Interviewer: The target is steroid Delta-isomerase from Sterolibacterium: MPSSEEMKAAMRSYVERLNAADLEGVLALFTDDATVEDPVGAGVHSGAEAVRAFYAMAIASGARLSIVGPQRGSTSDAAAMALDVLVAPPGAPTMKVGVIETMRFNEAGKIVEMRAYWGPEDMAPAD

The starting minibinder is: MFEEELEKLVKEAKEQGVSDEEAKRKFFRDLWRLVFKNAEKVYLEDDDLDEDEKEAAYAYIFREALLVMFEILQQ

Predicted starting complex, target first:
Amino acid sequence: MPSSEEMKAAMRSYVERLNAADLEGVLALFTDDATVEDPVGAGVHSGAEAVRAFYAMAIASGARLSIVGPQRGSTSDAAAMALDVLVAPPGAPTMKVGVIETMRFNEAGKIVEMRAYWGPEDMAPAD
Amino acid sequence: MFEEELEKLVKEAKEQGVSDEEAKRKFFRDLWRLVFKNAEKVYLEDDDLDEDEKEAAYAYIFREALLVMFEILQQ
């Protein structure tokens, strides 16, 4: 079972690799059967192909992620963080989204589940 | 086709009344489901697209979704 520090480090790697547009590096943090739900309520991306498509689109949108406030681990297999996400697809204004993400990990420290909590009230033009 | 389905979602949201909270939440959810459906098609149908073309298709889909989301949710 990963420690809180190991889970937090994996979440920082996730942010760093997305900001570097390192799609393969992002996917390497996940299991092949992992799920991603982002935003929660909009359907679940299940398995390697769906998760790849989701993050490929996020990278193409020009996503820039910043961790805000503390990351939180647990005494179990899950951790959470809050993010500000800037999205700037070519030809559109930059938007800012406030997101809380949770991740659940397996014993090898790979992400098996990611859920992102945000709704229409959390999205606005960036300045 | 993505554009036609997007136009239908926008029309439905406007007919329900964009100030209605339940209509905004439904529009938000349905919009992202449409976006993800089309992103998956780009991935699965990509034998005809190179990497630059896939990236452009993803960016286009996301851009159009953001523009209509902002238009509808800011009313």
């Amino acid at each position: 079972m990963p420690s809180s520090e190991e889970m937090k480090a994996a979440m920082r790697s996730y942010v760093e690799r997305l900001n570097a547009a390192d799609l393969e590096g992002v996917l390497a943090l996940f299991t092949d059967d992992a799920t991603v739900e982002d935003p929660v309520g909009a359907g679940v991306h299940s398995g390697a192909e769906a998760v790849r498509a989701f993050y490929a689109m996020a990278i193409a949108s020009g996503a820039r992620l910043s961790i805000v406030g503390p990351q939180r681990g647990s005494t179990s297999d899950a951790a959470a963080m809050a993010l500000d996400v800037l999205v700037a697809p070519p030809g559109a204004p930059t938007m800012k989204v406030g997101v809380i993400e949770t991740m659940r990990f397996n014993e090898a420290g790979k992400i098996v589940e990611m859920r992102a909590y945000w709704g229409p009230e959390d999205m606005a033009p960036a300045d | 086709m993505f554009e036609e389905e997007l136009e239908k979602l926008v029309k439905e949201a406007k007919e329900q009344g964009v100030s209605d909270e339940e209509a905004k939440r439904k529009f938000f959810r349905d919009l992202w489901r449409l976006v993800f459906k089309n992103a998956e098609k780009v991935y699965l149908e990509d034998d005809d697209l190179d990497e630059d073309e896939k990236e452009a298709a993803y960016a286009y889909i996301f851009r159009e979704a953001l523009l209509v989301m902002f238009e509808i949710l800011q009313q």

Designer: All structures and changes in binding discussed here are computed, not measured.

Interviewer: What do the binder substitutions R33L and L66Y do?

Designer: Predicted affinity stays about level, so the starting design remains the template, the best so far. L33 still touches target A42 but loses arginine's hydrogen bond to the G41 backbone. On binder helix 3, L66 lies against target P89, M95 and M123; tyrosine leaves M123 and hydrogen-bonds to the backbone of V87, P93 and M95. Gains and losses may cancel.

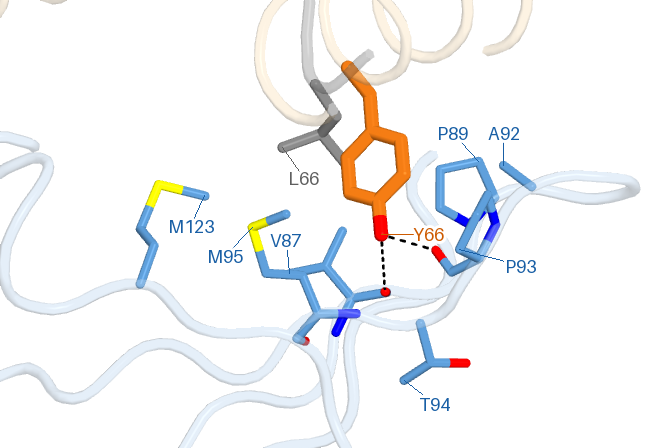
L66Y near target V87, P89, P93 and M95, with the old side chain gray, the new one orange and target residues blue. In every panel, a dashed line is a polar contact in that particular model; some don't hold up in repeat predictions, and the text doesn't count them.

Interviewer: And F36W, on binder helix 2?

Designer: Computed binding hardly moves, and phenylalanine stays. Tryptophan keeps the packing against target H45, F54 and M57, trading that on D38, P39 and A42 for a hydrogen bond to the D38 backbone. Either aromatic ring seems to suit this largely nonpolar patch.

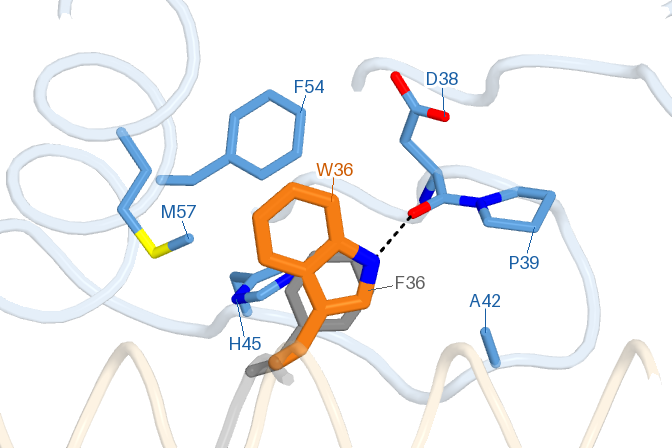
F36W with target D38, H45, F54 and M57.

Interviewer: The next step combines F28I, R33D and L66W.

Designer: It is predicted to bind about as well as the template, which stands. I28 holds target W118 and P120 but lets go of P39 and G119. D33 hydrogen-bonds to the target backbone at G43 instead of G41. W66 retains leucine's partners, adding V87 and a hydrogen bond to the P93 backbone, without a net gain for the trio.

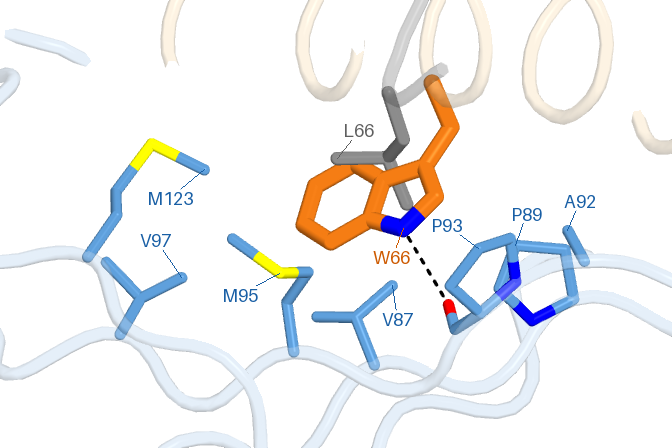
L66W among target V87, P89, P93, M95 and M123.

Interviewer: What about F28L alone?

Designer: Predicted affinity is essentially unchanged, so it is not kept. Leucine loses target P39 but still covers W118, G119 and P120, while binder K24 and R25 settle against P120. The ring at 28 appears dispensable.

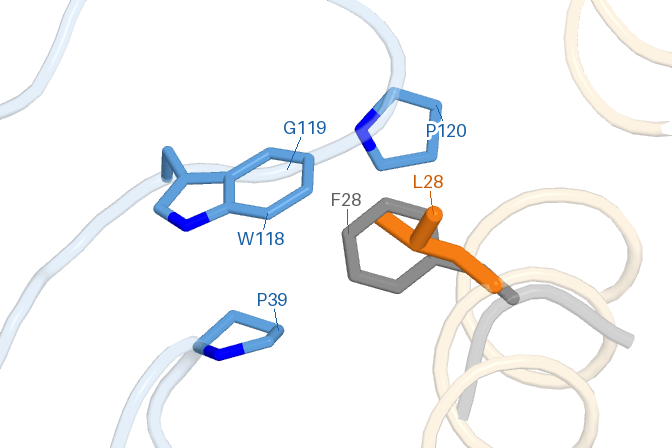
F28L beside target P39, W118, G119 and P120.

Interviewer: How do I61Y and Q74F fare?

Designer: Computed binding goes up, and both enter the template. Q74, at the binder's tail, only grazes target M123, whereas phenylalanine packs against M95, M123 and P125. Methionine and proline offer good surfaces for a ring, so that is a plausible source of the gain. Position 61 has no stable target contact before or after, but its share cannot be separated.

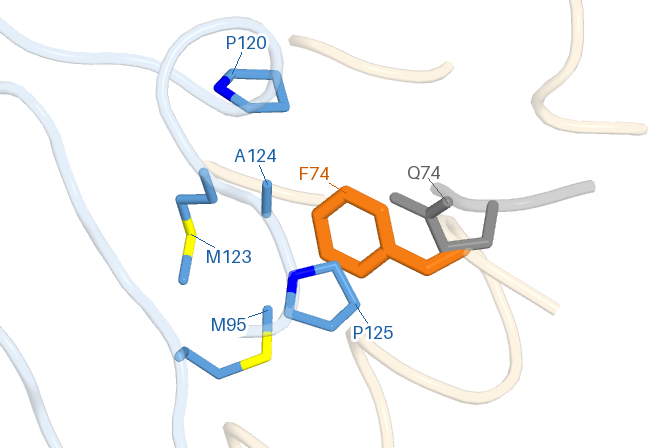
Q74F with target M95, M123 and P125.

Interviewer: Then W32I with E40Y?

Designer: The design is predicted to bind better and becomes the template. I32 rests on target A42, giving up tryptophan's contacts with P39 and W118. E40 scarcely reaches target A50 and A53, but tyrosine lies against both. Covering those small nonpolar side chains may help, as may removing a negative charge near target E49, though neither substitution is tested alone.

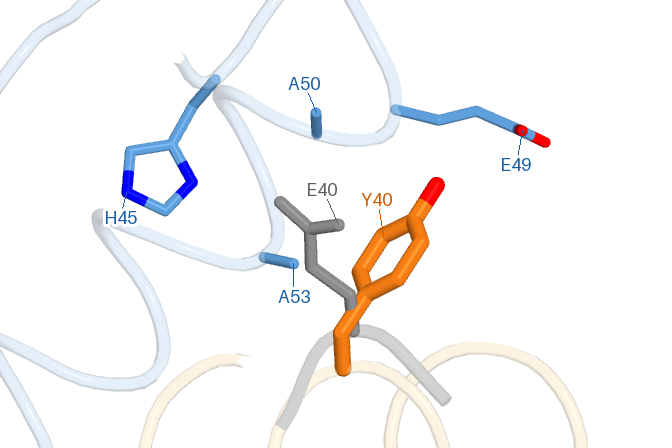
E40Y near target E49, A50 and A53.

Interviewer: What happens with R33H and L66A?

Designer: Predicted affinity falls, and both are dropped. Histidine loses the hydrogen bond to the target's G41 backbone and only brushes A42. Alanine is too short to cover target P89, A92 and M95 as leucine does. An earlier step loses that hydrogen bond without a net cost, so I suspect the missing packing at 66.

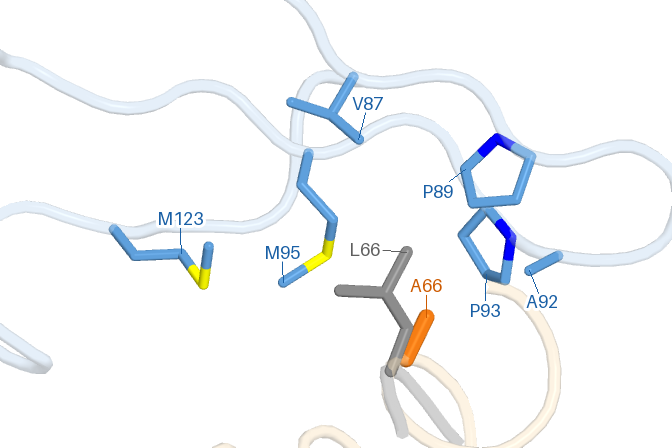
L66A facing target P89, A92 and M95.

Interviewer: Now Y43Q, D46N and F62A together.

Designer: Predicted affinity rises, and all three are carried forward. Y43 hydrogen-bonds to target R52; glutamine bonds to E49 instead and still packs against R52 and A53. A neutral amide can donate and accept hydrogen bonds, which may suit a spot with both charges. Position 46 makes no lasting target contact either way. A62 keeps target S61 but loses M57 and P89, so the contacts explain the gain only partly.

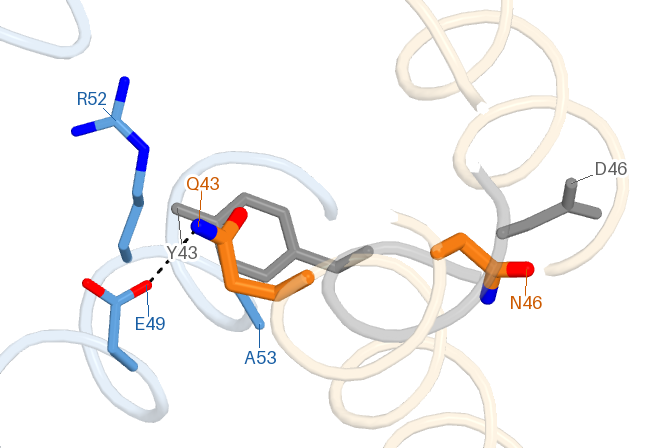
Y43Q and D46N, with target E49, R52 and A53.

Interviewer: What does F36R do to this template?

Designer: Computed binding goes down, so F36 stays. Arginine hydrogen-bonds to target H45 but abandons F54 and M57. A polar bond apparently cannot make up for that hydrophobic packing.

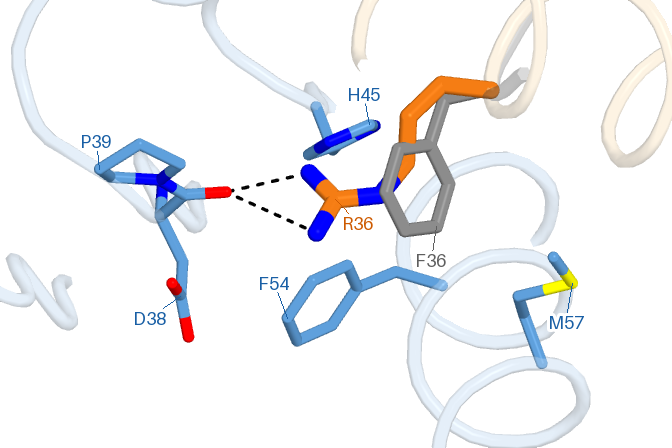
F36R with target H45, F54 and M57.

Interviewer: And F36E, L67E and F70E?

Designer: That variant is predicted to bind worse and is set aside. E36 also bonds to target H45 while losing F54 and M57. E67 leaves target A92 and barely reaches G91 and P93, and E70 holds P93 and M95 but not P125. Any could contribute, though the parallel with arginine points toward position 36.

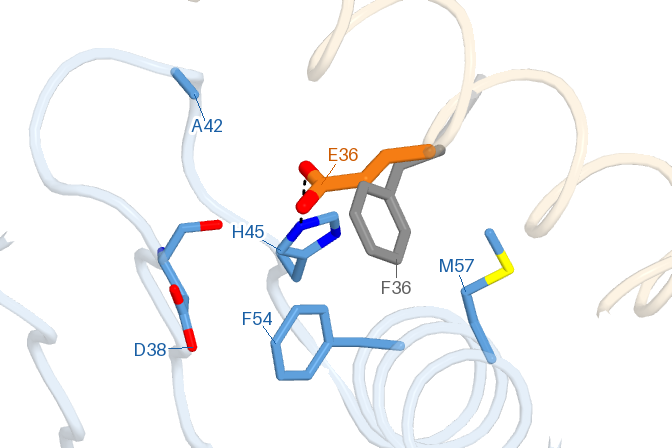
F36E beside target H45, F54 and M57.

Interviewer: How about L66V by itself?

Designer: Predicted affinity rises, and valine joins the template. It keeps target P89 and A92 and gives up M95, which binder M69 now touches. Binder F70 also gains target T94, and F28 regains P39. A compact branched side chain may let its neighbors seat better while still covering the loop, which alanine fails to do.

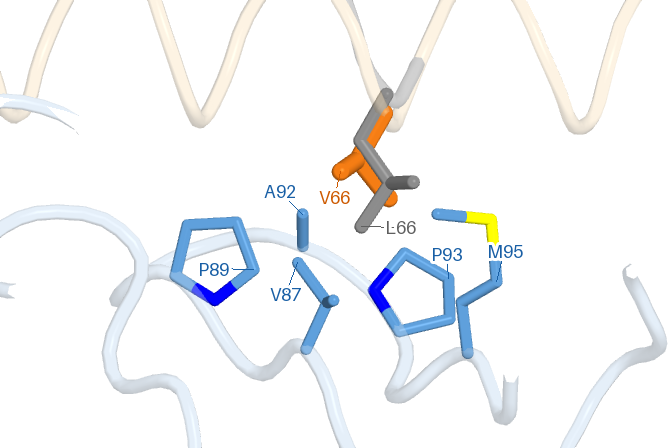
L66V near target P89, A92 and M95.

Interviewer: Next is L44R.

Designer: There is no real change in computed binding, and leucine stays. Both side chains only skim target E49, so the opposite charge yields no salt bridge, and binder Q43 loses its hydrogen bond to E49.

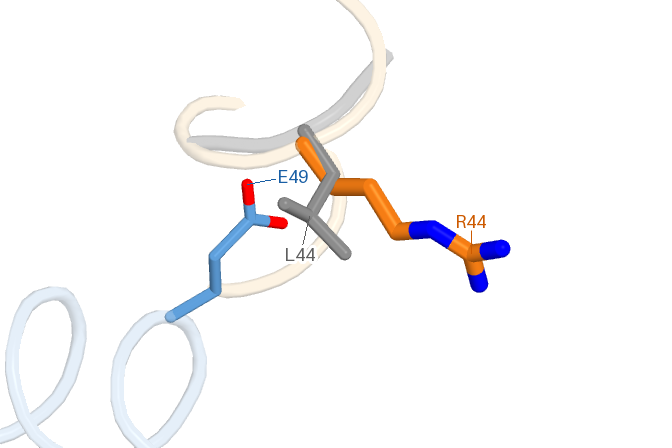
L44R with target E49.

Interviewer: What of Y40F with F70E?

Designer: The pair is predicted to bind much like the template and is not adopted. F40 covers target E49 and A50 just as tyrosine does, suggesting the hydroxyl matters little. E70 keeps target P93 and swaps T94 and P125 for M95, while binder V66 picks up P93 and M95, perhaps compensating.

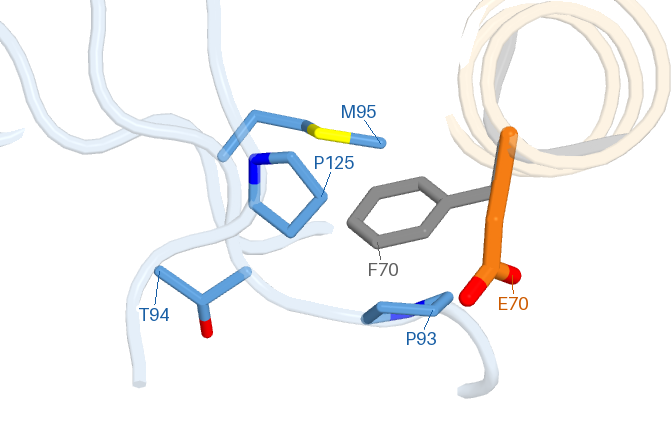
F70E among target P93, T94, M95 and P125.

Interviewer: And Q43K with L67F?

Designer: Predicted affinity falls sharply, so the template holds. K43 loses the hydrogen bond to target E49 and the packing on E49, R52 and A53, and puts its positive charge near R52. F67 extends from target A92 to G91 and P93. Repulsion and lost contact at 43 are the likelier cause, although the two changes are not separated.

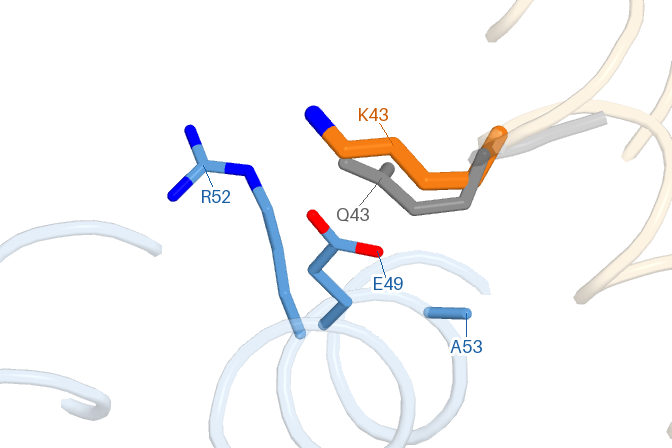
Q43K near target E49, R52 and A53.

Interviewer: What comes of Y58F and F70D?

Designer: Computed binding holds about steady, and neither is kept. F58 lies on target A56 and M57 as tyrosine does, so this hydroxyl also seems optional. D70 exchanges target T94 and P125 for M95 and retains P93, much like glutamate. Position 70 appears to tolerate an acid.

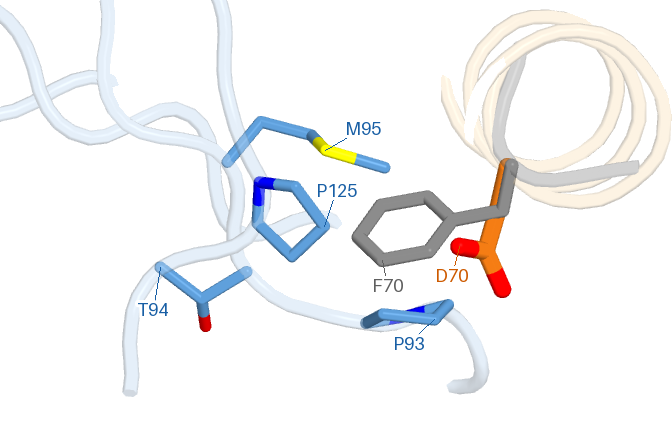
F70D with target P93, T94, M95 and P125.

Interviewer: Consider Q16E, F28M and L67K.

Designer: This design is predicted to bind better, making it the new template. Position 16, on binder helix 1, has no steady target contact in either form. Flexible M28 keeps target W118, P120 and M123 but releases G119 and P39, and binder I32 takes up P39. K67 touches target A92 as leucine does. These modest shifts do not clearly explain the gain.

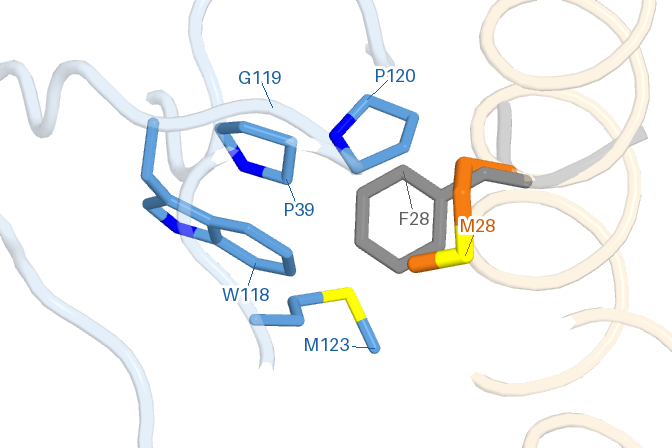
F28M beside target P39, W118, P120 and M123.

Interviewer: What does F36R do in this new setting?

Designer: Predicted affinity falls, and phenylalanine is retained. Arginine now lies against target G43 and H45 and hydrogen-bonds to the V44 backbone, again leaving F54 and M57. Binder V35 moves onto M57, evidently not enough to replace the ring.

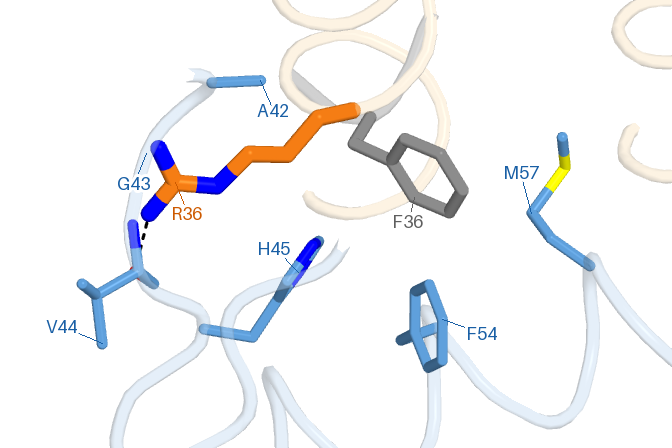
F36R with target G43, V44, H45, F54 and M57.

Interviewer: How do V10I, E55L and A56E fare in the binder?

Designer: Computed binding goes down, and none is kept. L55 packs against target A60, which glutamate hardly touches, while binder positions 10 and 56 have no stable target contact before or after. The contacts do not account for the loss; an effect on the binder's own fold is possible.

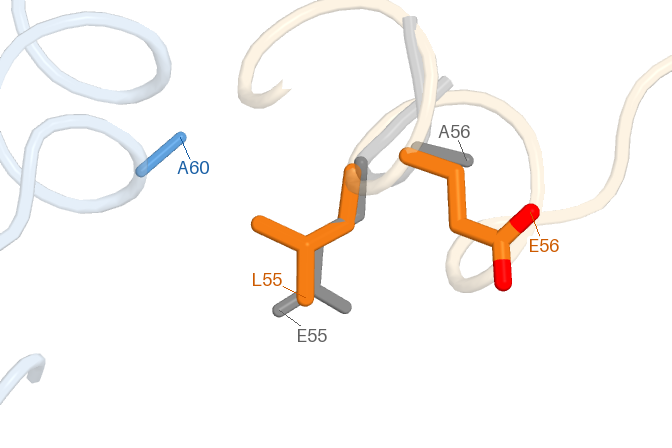
E55L and A56E, with target A60.

Interviewer: And L34I together with F36R?

Designer: The variant is predicted to bind far worse and is discarded. Neither residue at 34 holds a target contact. R36 touches target G43 and H45, without F54, M57 or a hydrogen bond, and binder Q43 loses its packing on E49. The missing ring probably hurts again; the larger drop might reflect the absent bond, or isoleucine sitting less well in the helix.

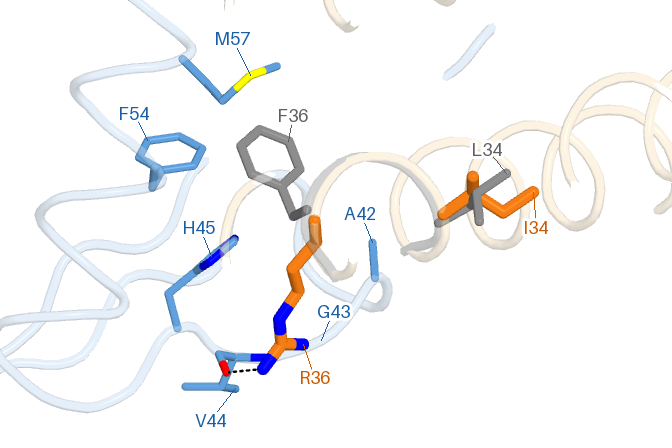
F36R and L34I, with target G43, H45, F54 and M57.

Interviewer: Which design is best overall?

Designer: The template that carries Q16E, F28M, W32I, E40Y, Y43Q, D46N, I61Y, F62A, L66V, L67K and Q74F. It is predicted to bind far better than the start, with a confidently modelled interface.

Its sequence is: MFEEELEKLVKEAKEEGVSDEEAKRKFMRDLIRLVFKNAYKVQLENDDLDEDEKEAAYAYYAREAVKVMFEILFQ

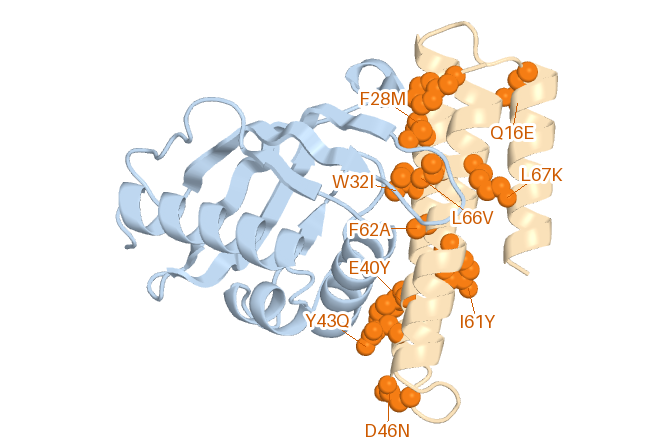
The final complex, with the target pale blue, the binder pale orange and side chains that differ from the start as orange spheres.

Interviewer: So what does this target want from a binder?

Designer: The predictions favor mostly nonpolar coverage from two helices. On binder helix 2, the clearest preference is an aromatic ring at 36 against target H45, F54 and M57. They also favor a ring at 40 over target E49 and A50, and neutral glutamine at 43 between E49 and R52, though both arrive with other substitutions. Position 28 accepts several hydrophobic side chains against target W118 and P120, while I32 covers P39 and A42.

Along helix 3 and the tail, the favored pattern is a ring at 58 on target A56 and M57, compact valine at 66 on P89 and A92, and probably phenylalanine at 74 over M95, M123 and P125. Position 70 is more forgiving.

The predictions argue against a charge at 36 and, less directly, against lysine at 43 near target R52 or trimming 66 to alanine. Bulky rings at 66 show no advantage, and extra hydrogen bonds do not appear to repay the loss of hydrophobic packing at 36.